The target is a FAS1-like dehydratase domain-containing protein from Negativicutes, and the binder is a nanobody of 117 residues. The site is a patch of β-strands and adjoining loops, where hydrophobic side chains and exposed backbone lie beside a few charged residues.

Target sequence: MLGRCFVMKVRFADVDLDKEYPEKEYVITEGKIREYLAAVGDMNPIYEEKKLVPPALAAVFTRWEALTDEELLDGTIHAGQAFHYRKPLHWGEKVILSGKVVEKAEKRGLKFVVREVEARTEAGEPAITSRITVILPE

Starting nanobody sequence: EVQLVESGGGLVQPGGSLRLSCAASGGNPDDNVMGWFRQAPGKEREFVAAINTILGQTAYADSVKGRFTISADNSKNTAYLQMNSLKPEDTAVYYCAKNFMDPNFDWGQGTLVTVSS

Modelled complex:
Amino acid sequence: MLGRCFVMKVRFADVDLDKEYPEKEYVITEGKIREYLAAVGDMNPIYEEKKLVPPALAAVFTRWEALTDEELLDGTIHAGQAFHYRKPLHWGEKVILSGKVVEKAEKRGLKFVVREVEARTEAGEPAITSRITVILPE
Amino acid sequence: EVQLVESGGGLVQPGGSLRLSCAASGGNPDDNVMGWFRQAPGKEREFVAAINTILGQTAYADSVKGRFTISADNSKNTAYLQMNSLKPEDTAVYYCAKNFMDPNFDWGQGTLVTVSS
Repeated sequence: MLGRCFVMKVRFADVDLDKEYPEKEYVITEGKIREYLAAVGDMNPIYEEKKLVPPALAAVFTRWEALTDEELLDGTIHAGQAFHYRKPLHWGEKVILSGKVVEKAEKRGLKFVVREVEARTEAGEPAITSRITVILPE
Repeated sequence: EVQLVESGGGLVQPGGSLRLSCAASGGNPDDNVMGWFRQAPGKEREFVAAINTILGQTAYADSVKGRFTISADNSKNTAYLQMNSLKPEDTAVYYCAKNFMDPNFDWGQGTLVTVSS
């Protein structure tokens, strides 16, 4: 009996700019923040003093593979990543994570896909947007 | 403002090997992808191979898989293309490329590879 979701390896031809992905809630707990700060050795007191989420922690909770059941094909090249920080987040805050493909293009024989994960506050305000560009083999 | 200098081209017989080099200078230090394209006479420039020099990921055109290997030496800011089992259809000018996120790419001057009996 299978207890796991099916994981899909997505070919370039099957990338769908109109596909809707389920949203996920994510609570940025004090425990997660303290684990992150310890793991990276960041001793800056402002995070605890102001109860601020370290901006780089976004890389942990905005991963496409954590939000979707999609897996990259072998031979995929990570071509770049950009974060856009619109407003600070605080310890214990819940964010709503959503994902979409924002660009699909073939240039000079290369297959580019840009995927976006956005973290919004419970009030619906965008806080962090992560965009990852990959080059797919097929 | 990145400069790319290819070297290592030449004349080789079918079945032979060549190693191309591309030395990069200047440019954006956050640009971690280097690659090779080639252009045969009368044809459009086509992708050959690419490497993410930090993560070690590689990609190859189907026509060269198993015969060509791309690698990088970050201390020299240089990418290499080891070309084995060369065929006449590999004859082309080989161009190094960088800045893959820019639609215009950054290109070197090219190095000619001729595979002929």

All structures and binding effects described here come from computer prediction, and none has been measured in a laboratory. Residues are numbered sequentially along each chain, without an antibody numbering scheme.

In the starting model, the nanobody's CDR2 lies along the target strand that carries Ile77, His78 and Ala79, helped by Val33 of CDR1. CDR3 reaches across to the target's Leu110, Thr133 and Ile135, while the nanobody's framework residues Phe37, Phe47 and Trp107 gather around the target's Arg108 and Leu110. Each step mutates the incumbent, the best design so far, and is judged against it. Mutations are always in the nanobody.

Step 1 combines A59L in CDR2 with F100S in CDR3, and the variant underperforms the starting design in silico. Ala59 originally rests against the target's Ile77, and Phe100 covers the target's Leu110 and Ile135. The variant cannot be placed with confidence, so its new contacts are unknown. Trading an aromatic ring for a small polar serine plausibly leaves a hydrophobic patch uncovered, but the larger leucine at 59 could also be responsible. Neither mutation is kept.

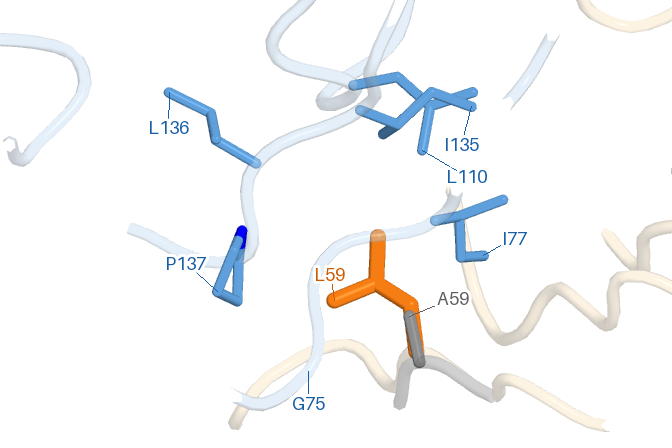
A59L beside the target's Ile77, Ile135 and Pro137, with the old side chain in gray, the new one in orange and target residues in blue. Dashes in these pictures mark polar contacts in a single prediction; the text counts only contacts that most of the models share.

Step 2 pairs Q57H in CDR2 with P103D in CDR3, a combination predicted to be neutral. Gln57 packs against the target's Ile77 and hydrogen-bonds to the backbone of His78, whereas histidine only brushes this stretch. Meanwhile, Pro103 merely grazes the target's Lys107 and Arg108, but aspartate settles against Lys107 and forms a salt bridge with it. A gain in one loop may offset a loss in the other, though the pair cannot establish that. The starting design remains the incumbent.

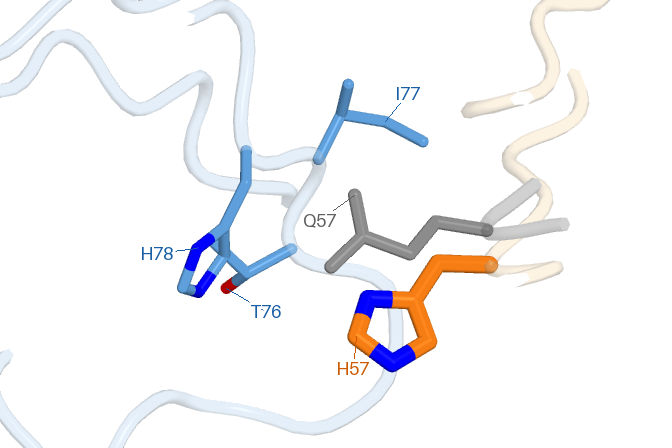
Q57H next to the target's Thr76, Ile77 and His78.

Step 3 introduces L55P in CDR2, and predicted affinity falls sharply. Leu55 leans on the target's His78, and with proline there the model finds no reliable binding arrangement. Proline has less reach, lacks a backbone NH and restricts the shape of the chain, so it may both remove the contact and distort the loop.

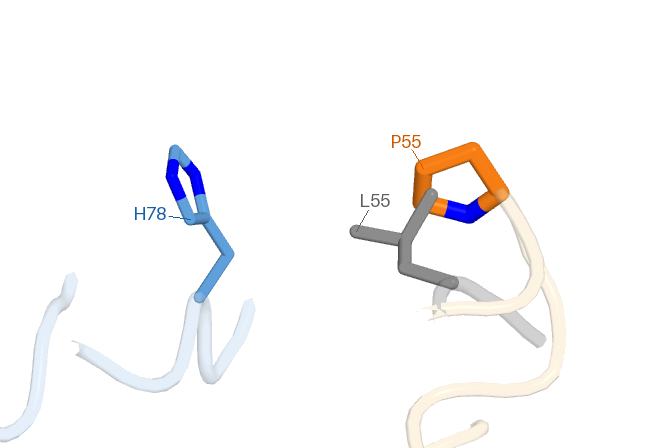
L55P and the target's His78.

In step 4, Q57L is predicted to be strongly deleterious. Leucine could in principle pack on the target's Ile77 as glutamine does, but its side chain cannot hydrogen-bond to the backbone of His78. No trustworthy pose emerges. The likely lesson is that a hydrophobic neighbour does not always call for a hydrophobic residue, because the backbone next to it may need a polar partner.

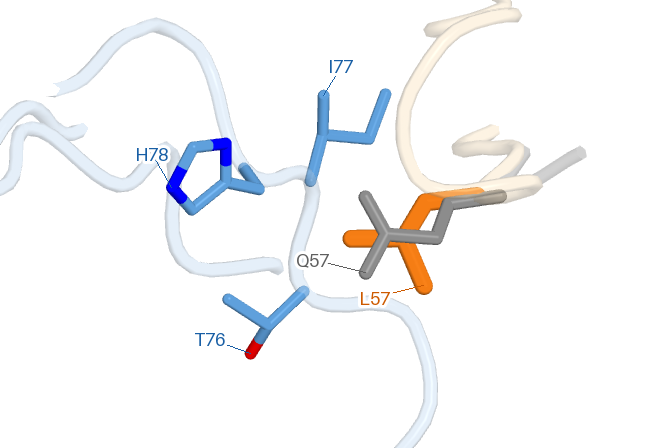
Q57L laid onto the earlier design's pose, near the target's Thr76, Ile77 and His78.

Step 5 makes N52L, also in CDR2, and the variant underperforms by a wide margin in silico. Asn52, like Gln57, hydrogen-bonds to the backbone of the target's His78. Leucine is close to asparagine in size and shape but has no polar group, and the placement of the nanobody becomes uncertain. This suggests that filling the space is not enough.

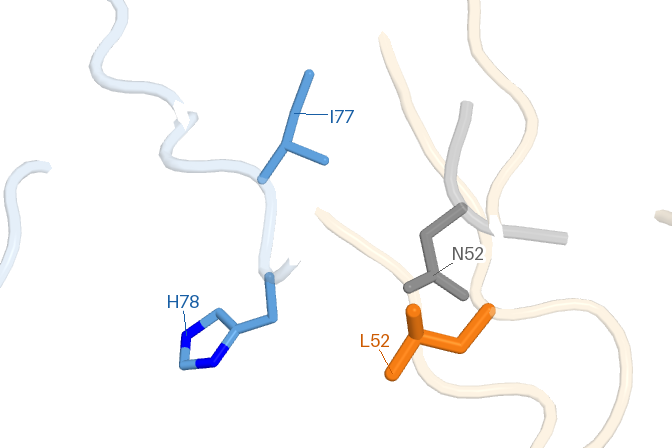
N52L beside the target's Ile77 and His78.

With N52T in step 6, predicted affinity again drops far below the incumbent's. Threonine can form hydrogen bonds, yet the model cannot settle on a complex. Its hydroxyl sits closer to the main chain than the asparagine amide does and may not reach the target's His78 backbone. Polarity apparently needs the proper geometry too.

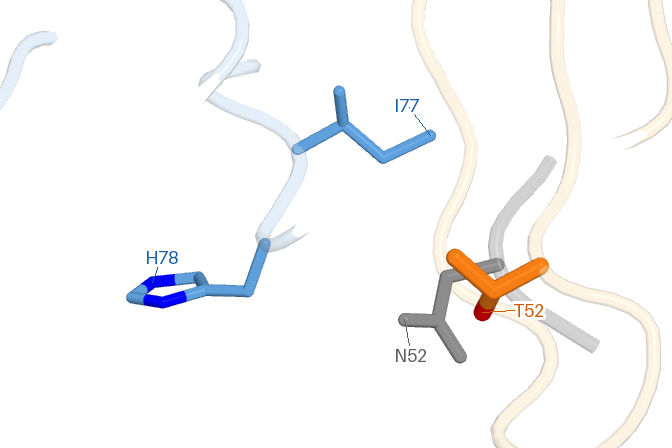
N52T with the target's Ile77 and His78.

Step 7 applies N52Y and Q57V together, which is predicted to be highly deleterious. Both amides that bond to the target's His78 backbone disappear, one replaced by a bulky ring and the other by a short hydrophobic branch. There is no dependable structure to inspect, and the loss cannot be divided between the mutations, but it agrees with the single substitutions at these positions.

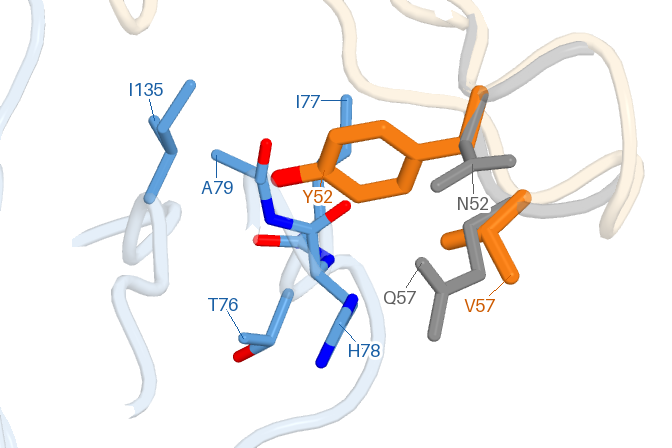
N52Y and Q57V laid onto the earlier design's pose, around the target's Thr76, Ile77, His78 and Ala79.

Step 8 tests F100I in CDR3, and predicted affinity falls steeply. Phe100 spans the target's Leu110 and Ile135, while the isoleucine variant has no convincing docked position. Since isoleucine is also hydrophobic, the breadth and flat shape of the ring probably matter. This makes F100S a reasonable suspect in step 1, without clearing A59L.

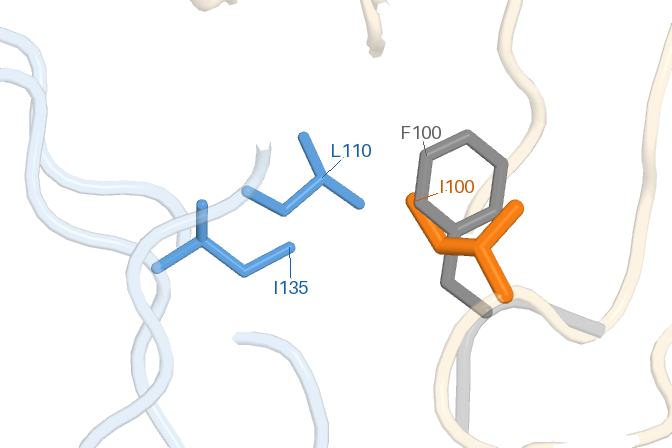
F100I near the target's Leu110 and Ile135.

Step 9 brings in I51L and L55M, both in CDR2, and predicted affinity stays about level. Ile51 has no consistent contact with the target, and leucine there only skims the target's Ile77. Met55 lies against the target's His78 just as Leu55 does. These conservative exchanges leave the interface much as it was, suggesting that position 55 accepts another flexible hydrophobic chain. The incumbent is unchanged.

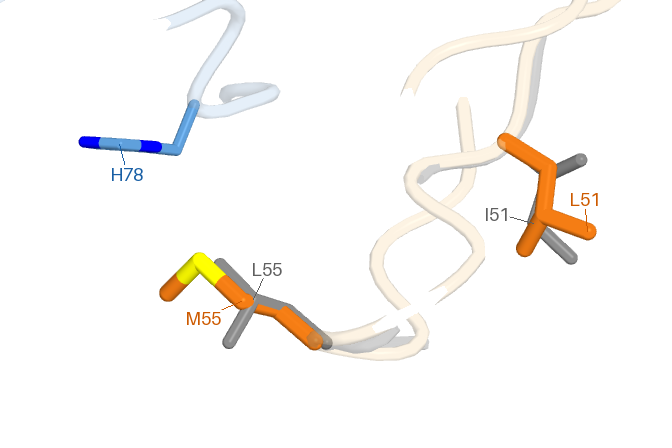
L55M and I51L, with the target's His78.

Step 10 shortens a CDR3 side chain with M101A, and the variant outperforms the incumbent in silico. Met101 touches the target's Ala79 and Thr133, and alanine keeps only the Ala79 contact. The contacts do not explain the gain. The smaller residue may let the loop settle differently, but that is conjecture. M101A is carried forward in the new incumbent.

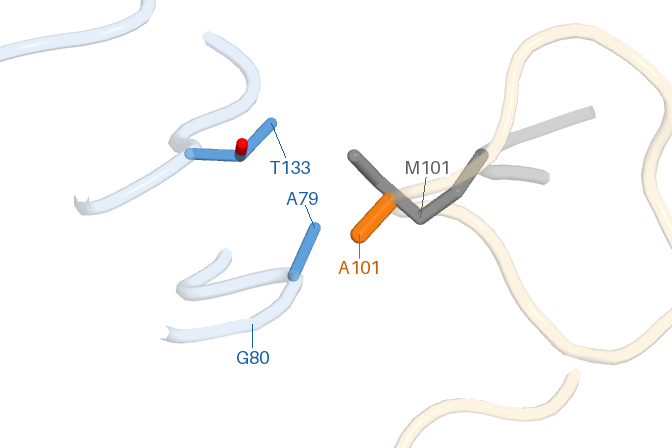
M101A near the target's Ala79, Gly80 and Thr133.

In step 11, N52F underperforms the new incumbent heavily in silico. The hydrogen bond from Asn52 to the target's His78 backbone has no counterpart in phenylalanine, and the predicted pose is unreliable. The ring may also crowd the strand, although the results with leucine and threonine suggest that the missing amide is the shared problem.

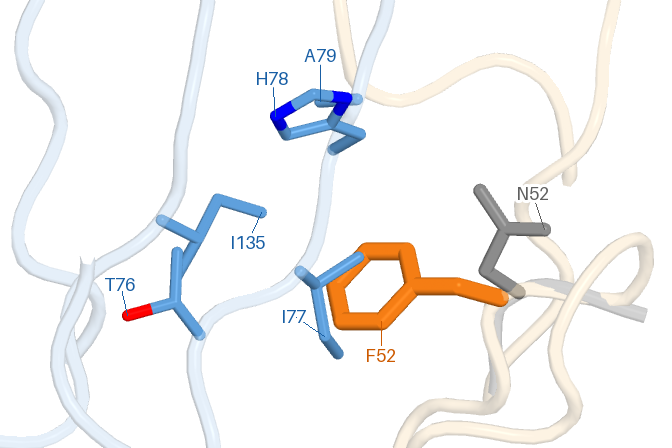
N52F laid onto the earlier design's pose, near the target's Ile77, His78 and Ala79.

Step 12 makes P103M in CDR3, which is predicted to be beneficial. In this incumbent, Pro103 packs on the target's Lys107, with a backbone hydrogen bond to the same residue. Methionine preserves that bond and shifts its packing to the target's Phe112. A long, flexible, sulfur-containing chain suits an aromatic surface, and reaching this one probably accounts for the gain. The incumbent now carries M101A and P103M.

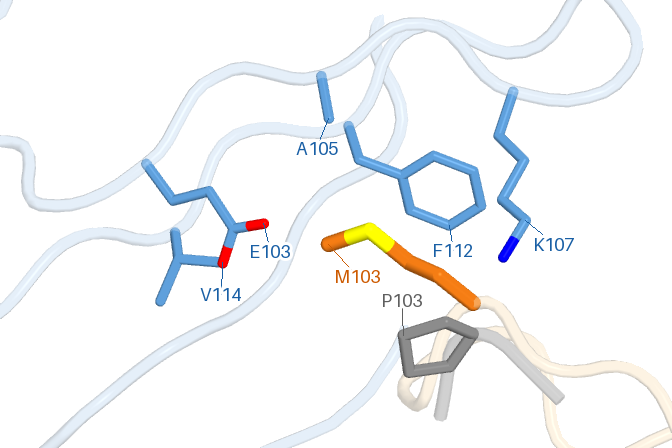
P103M among the target's Ala105, Lys107, Phe112 and Val114.

Step 13 tries Q57R, and predicted affinity falls. Arginine makes only glancing contact with the target's Leu73, Gly75, Thr76 and Ile77, giving up both the firm packing on Ile77 and the hydrogen bond to the His78 backbone. It has hydrogen-bond donors to spare, but its length seems to carry them past the spot that glutamine reaches. Gln57 stays.

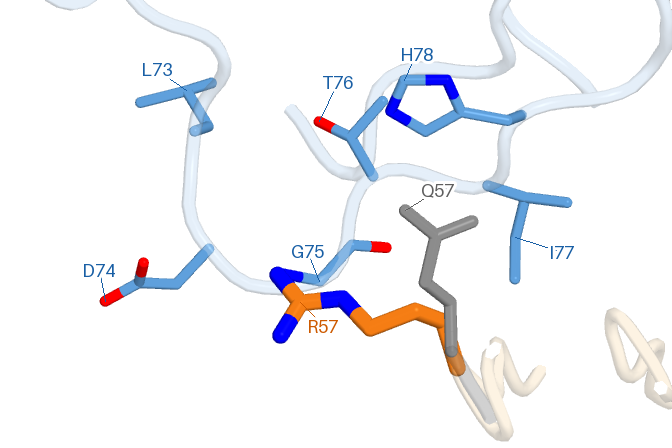
Q57R along the target's stretch from Leu73 to His78.

N52D, in step 14, is predicted to be deleterious, though less severely than the earlier replacements of Asn52. Aspartate has nearly the same shape but lacks the amide NH2, and it lies only loosely against the target's Ile77 and His78 with no hydrogen bond. The disturbance spreads through CDR2: Leu55 leaves His78, and Gln57 loses both its packing and its backbone bond. The nanobody's Met103 picks up packing on the target's Lys107, which evidently does not compensate. Asn52 therefore appears to donate a hydrogen bond that helps hold its neighbours in place. The mutation is discarded.

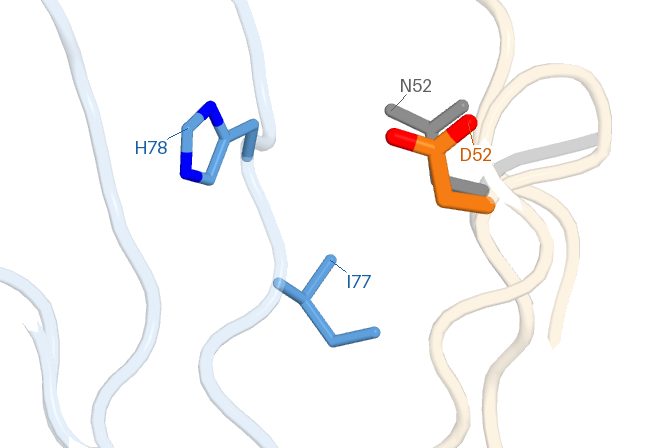
N52D beside the target's Ile77 and His78.

Step 15 combines A59M in CDR2 with A101M in CDR3, and predicted affinity rises. Where Ala59 touches only the target's Ile77, methionine extends to Ile135 and Pro137 as well. The restored Met101 keeps the contact with the target's Ala79 and adds Gly80 and Gln81, a different placement from its original one against Thr133. Elsewhere, the nanobody's Met103 gains packing on the target's Lys107, and its Phe105 moves off the target's Leu110.

Broader hydrophobic coverage is a plausible explanation, but neither mutation can take the credit alone. Met101 might help in its new setting, or Met59 might outweigh its cost. Both are kept, so the incumbent now differs from the start by A59M and P103M.

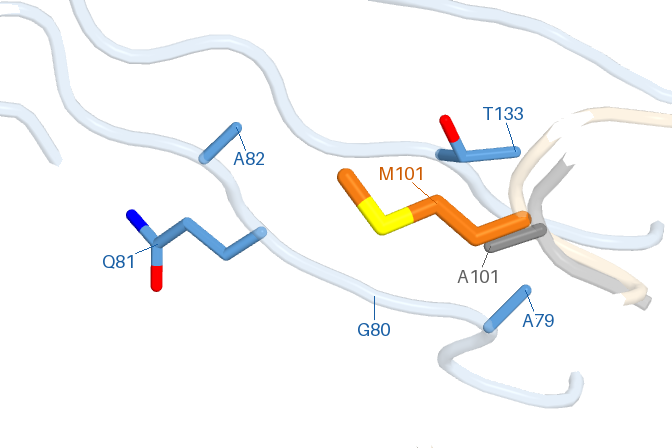
A101M near the target's Ala79, Gly80, Gln81 and Thr133.

Step 16 places T53P in CDR2 and is predicted to be neutral. Neither threonine nor proline makes a steady contact with the target here. Unlike position 55, this position seems to accommodate proline, perhaps because it has no packing to lose. With no clear gain, the incumbent stands.

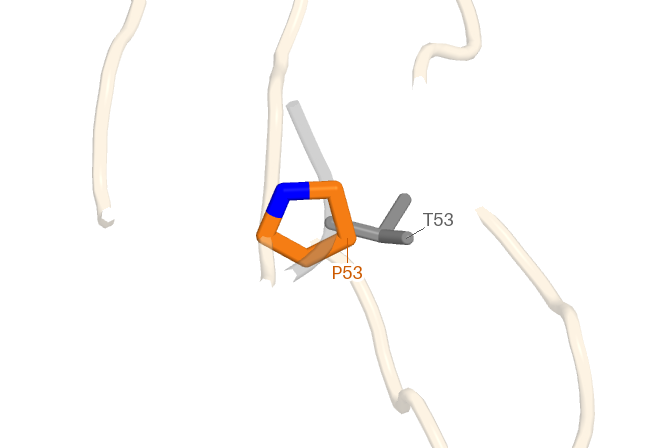
T53P, with no target residue close enough to be drawn.

The best design overall is the one from step 15, carrying A59M and P103M with methionine back at 101. It far outperforms the starting nanobody in silico, and its interface is predicted with confidence.

Final nanobody sequence: EVQLVESGGGLVQPGGSLRLSCAASGGNPDDNVMGWFRQAPGKEREFVAAINTILGQTMYADSVKGRFTISADNSKNTAYLQMNSLKPEDTAVYYCAKNFMDMNFDWGQGTLVTVSS

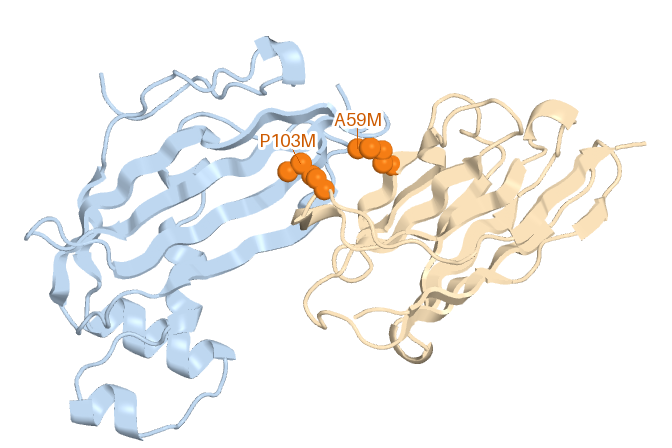
The whole final complex, with the target in pale blue, the nanobody in pale orange and the side chains that differ from the start as orange spheres.

The predictions favor a binder that meets the backbone of the target's His78 with well-placed amides: asparagine at 52 and glutamine at 57, the latter also packing on Ile77. Next to them, position 55 needs a side chain such as leucine or methionine to lie on His78, and position 100 does best with phenylalanine over Leu110 and Ile135. Around this core, the models favor flexible hydrophobic reach, with methionine at 103 against the target's Lys107 and Phe112, and methionine at 59, tested only alongside A101M, across Ile77, Ile135 and Pro137. Position 101 touches the target's Ala79 as either alanine or methionine, and the preference between them is unsettled.

The nanobody's Val33, Phe37, Phe47, Phe105 and Trp107 complete the modelled interface but were never varied. The same goes for its Arg45, which sits near the target's like-charged Arg108 in the final model. The changes to avoid, according to the predictions, are replacing Asn52 even with a close polar relative, putting leucine or arginine at 57, putting proline at 55, and giving up the aromatic ring at 100.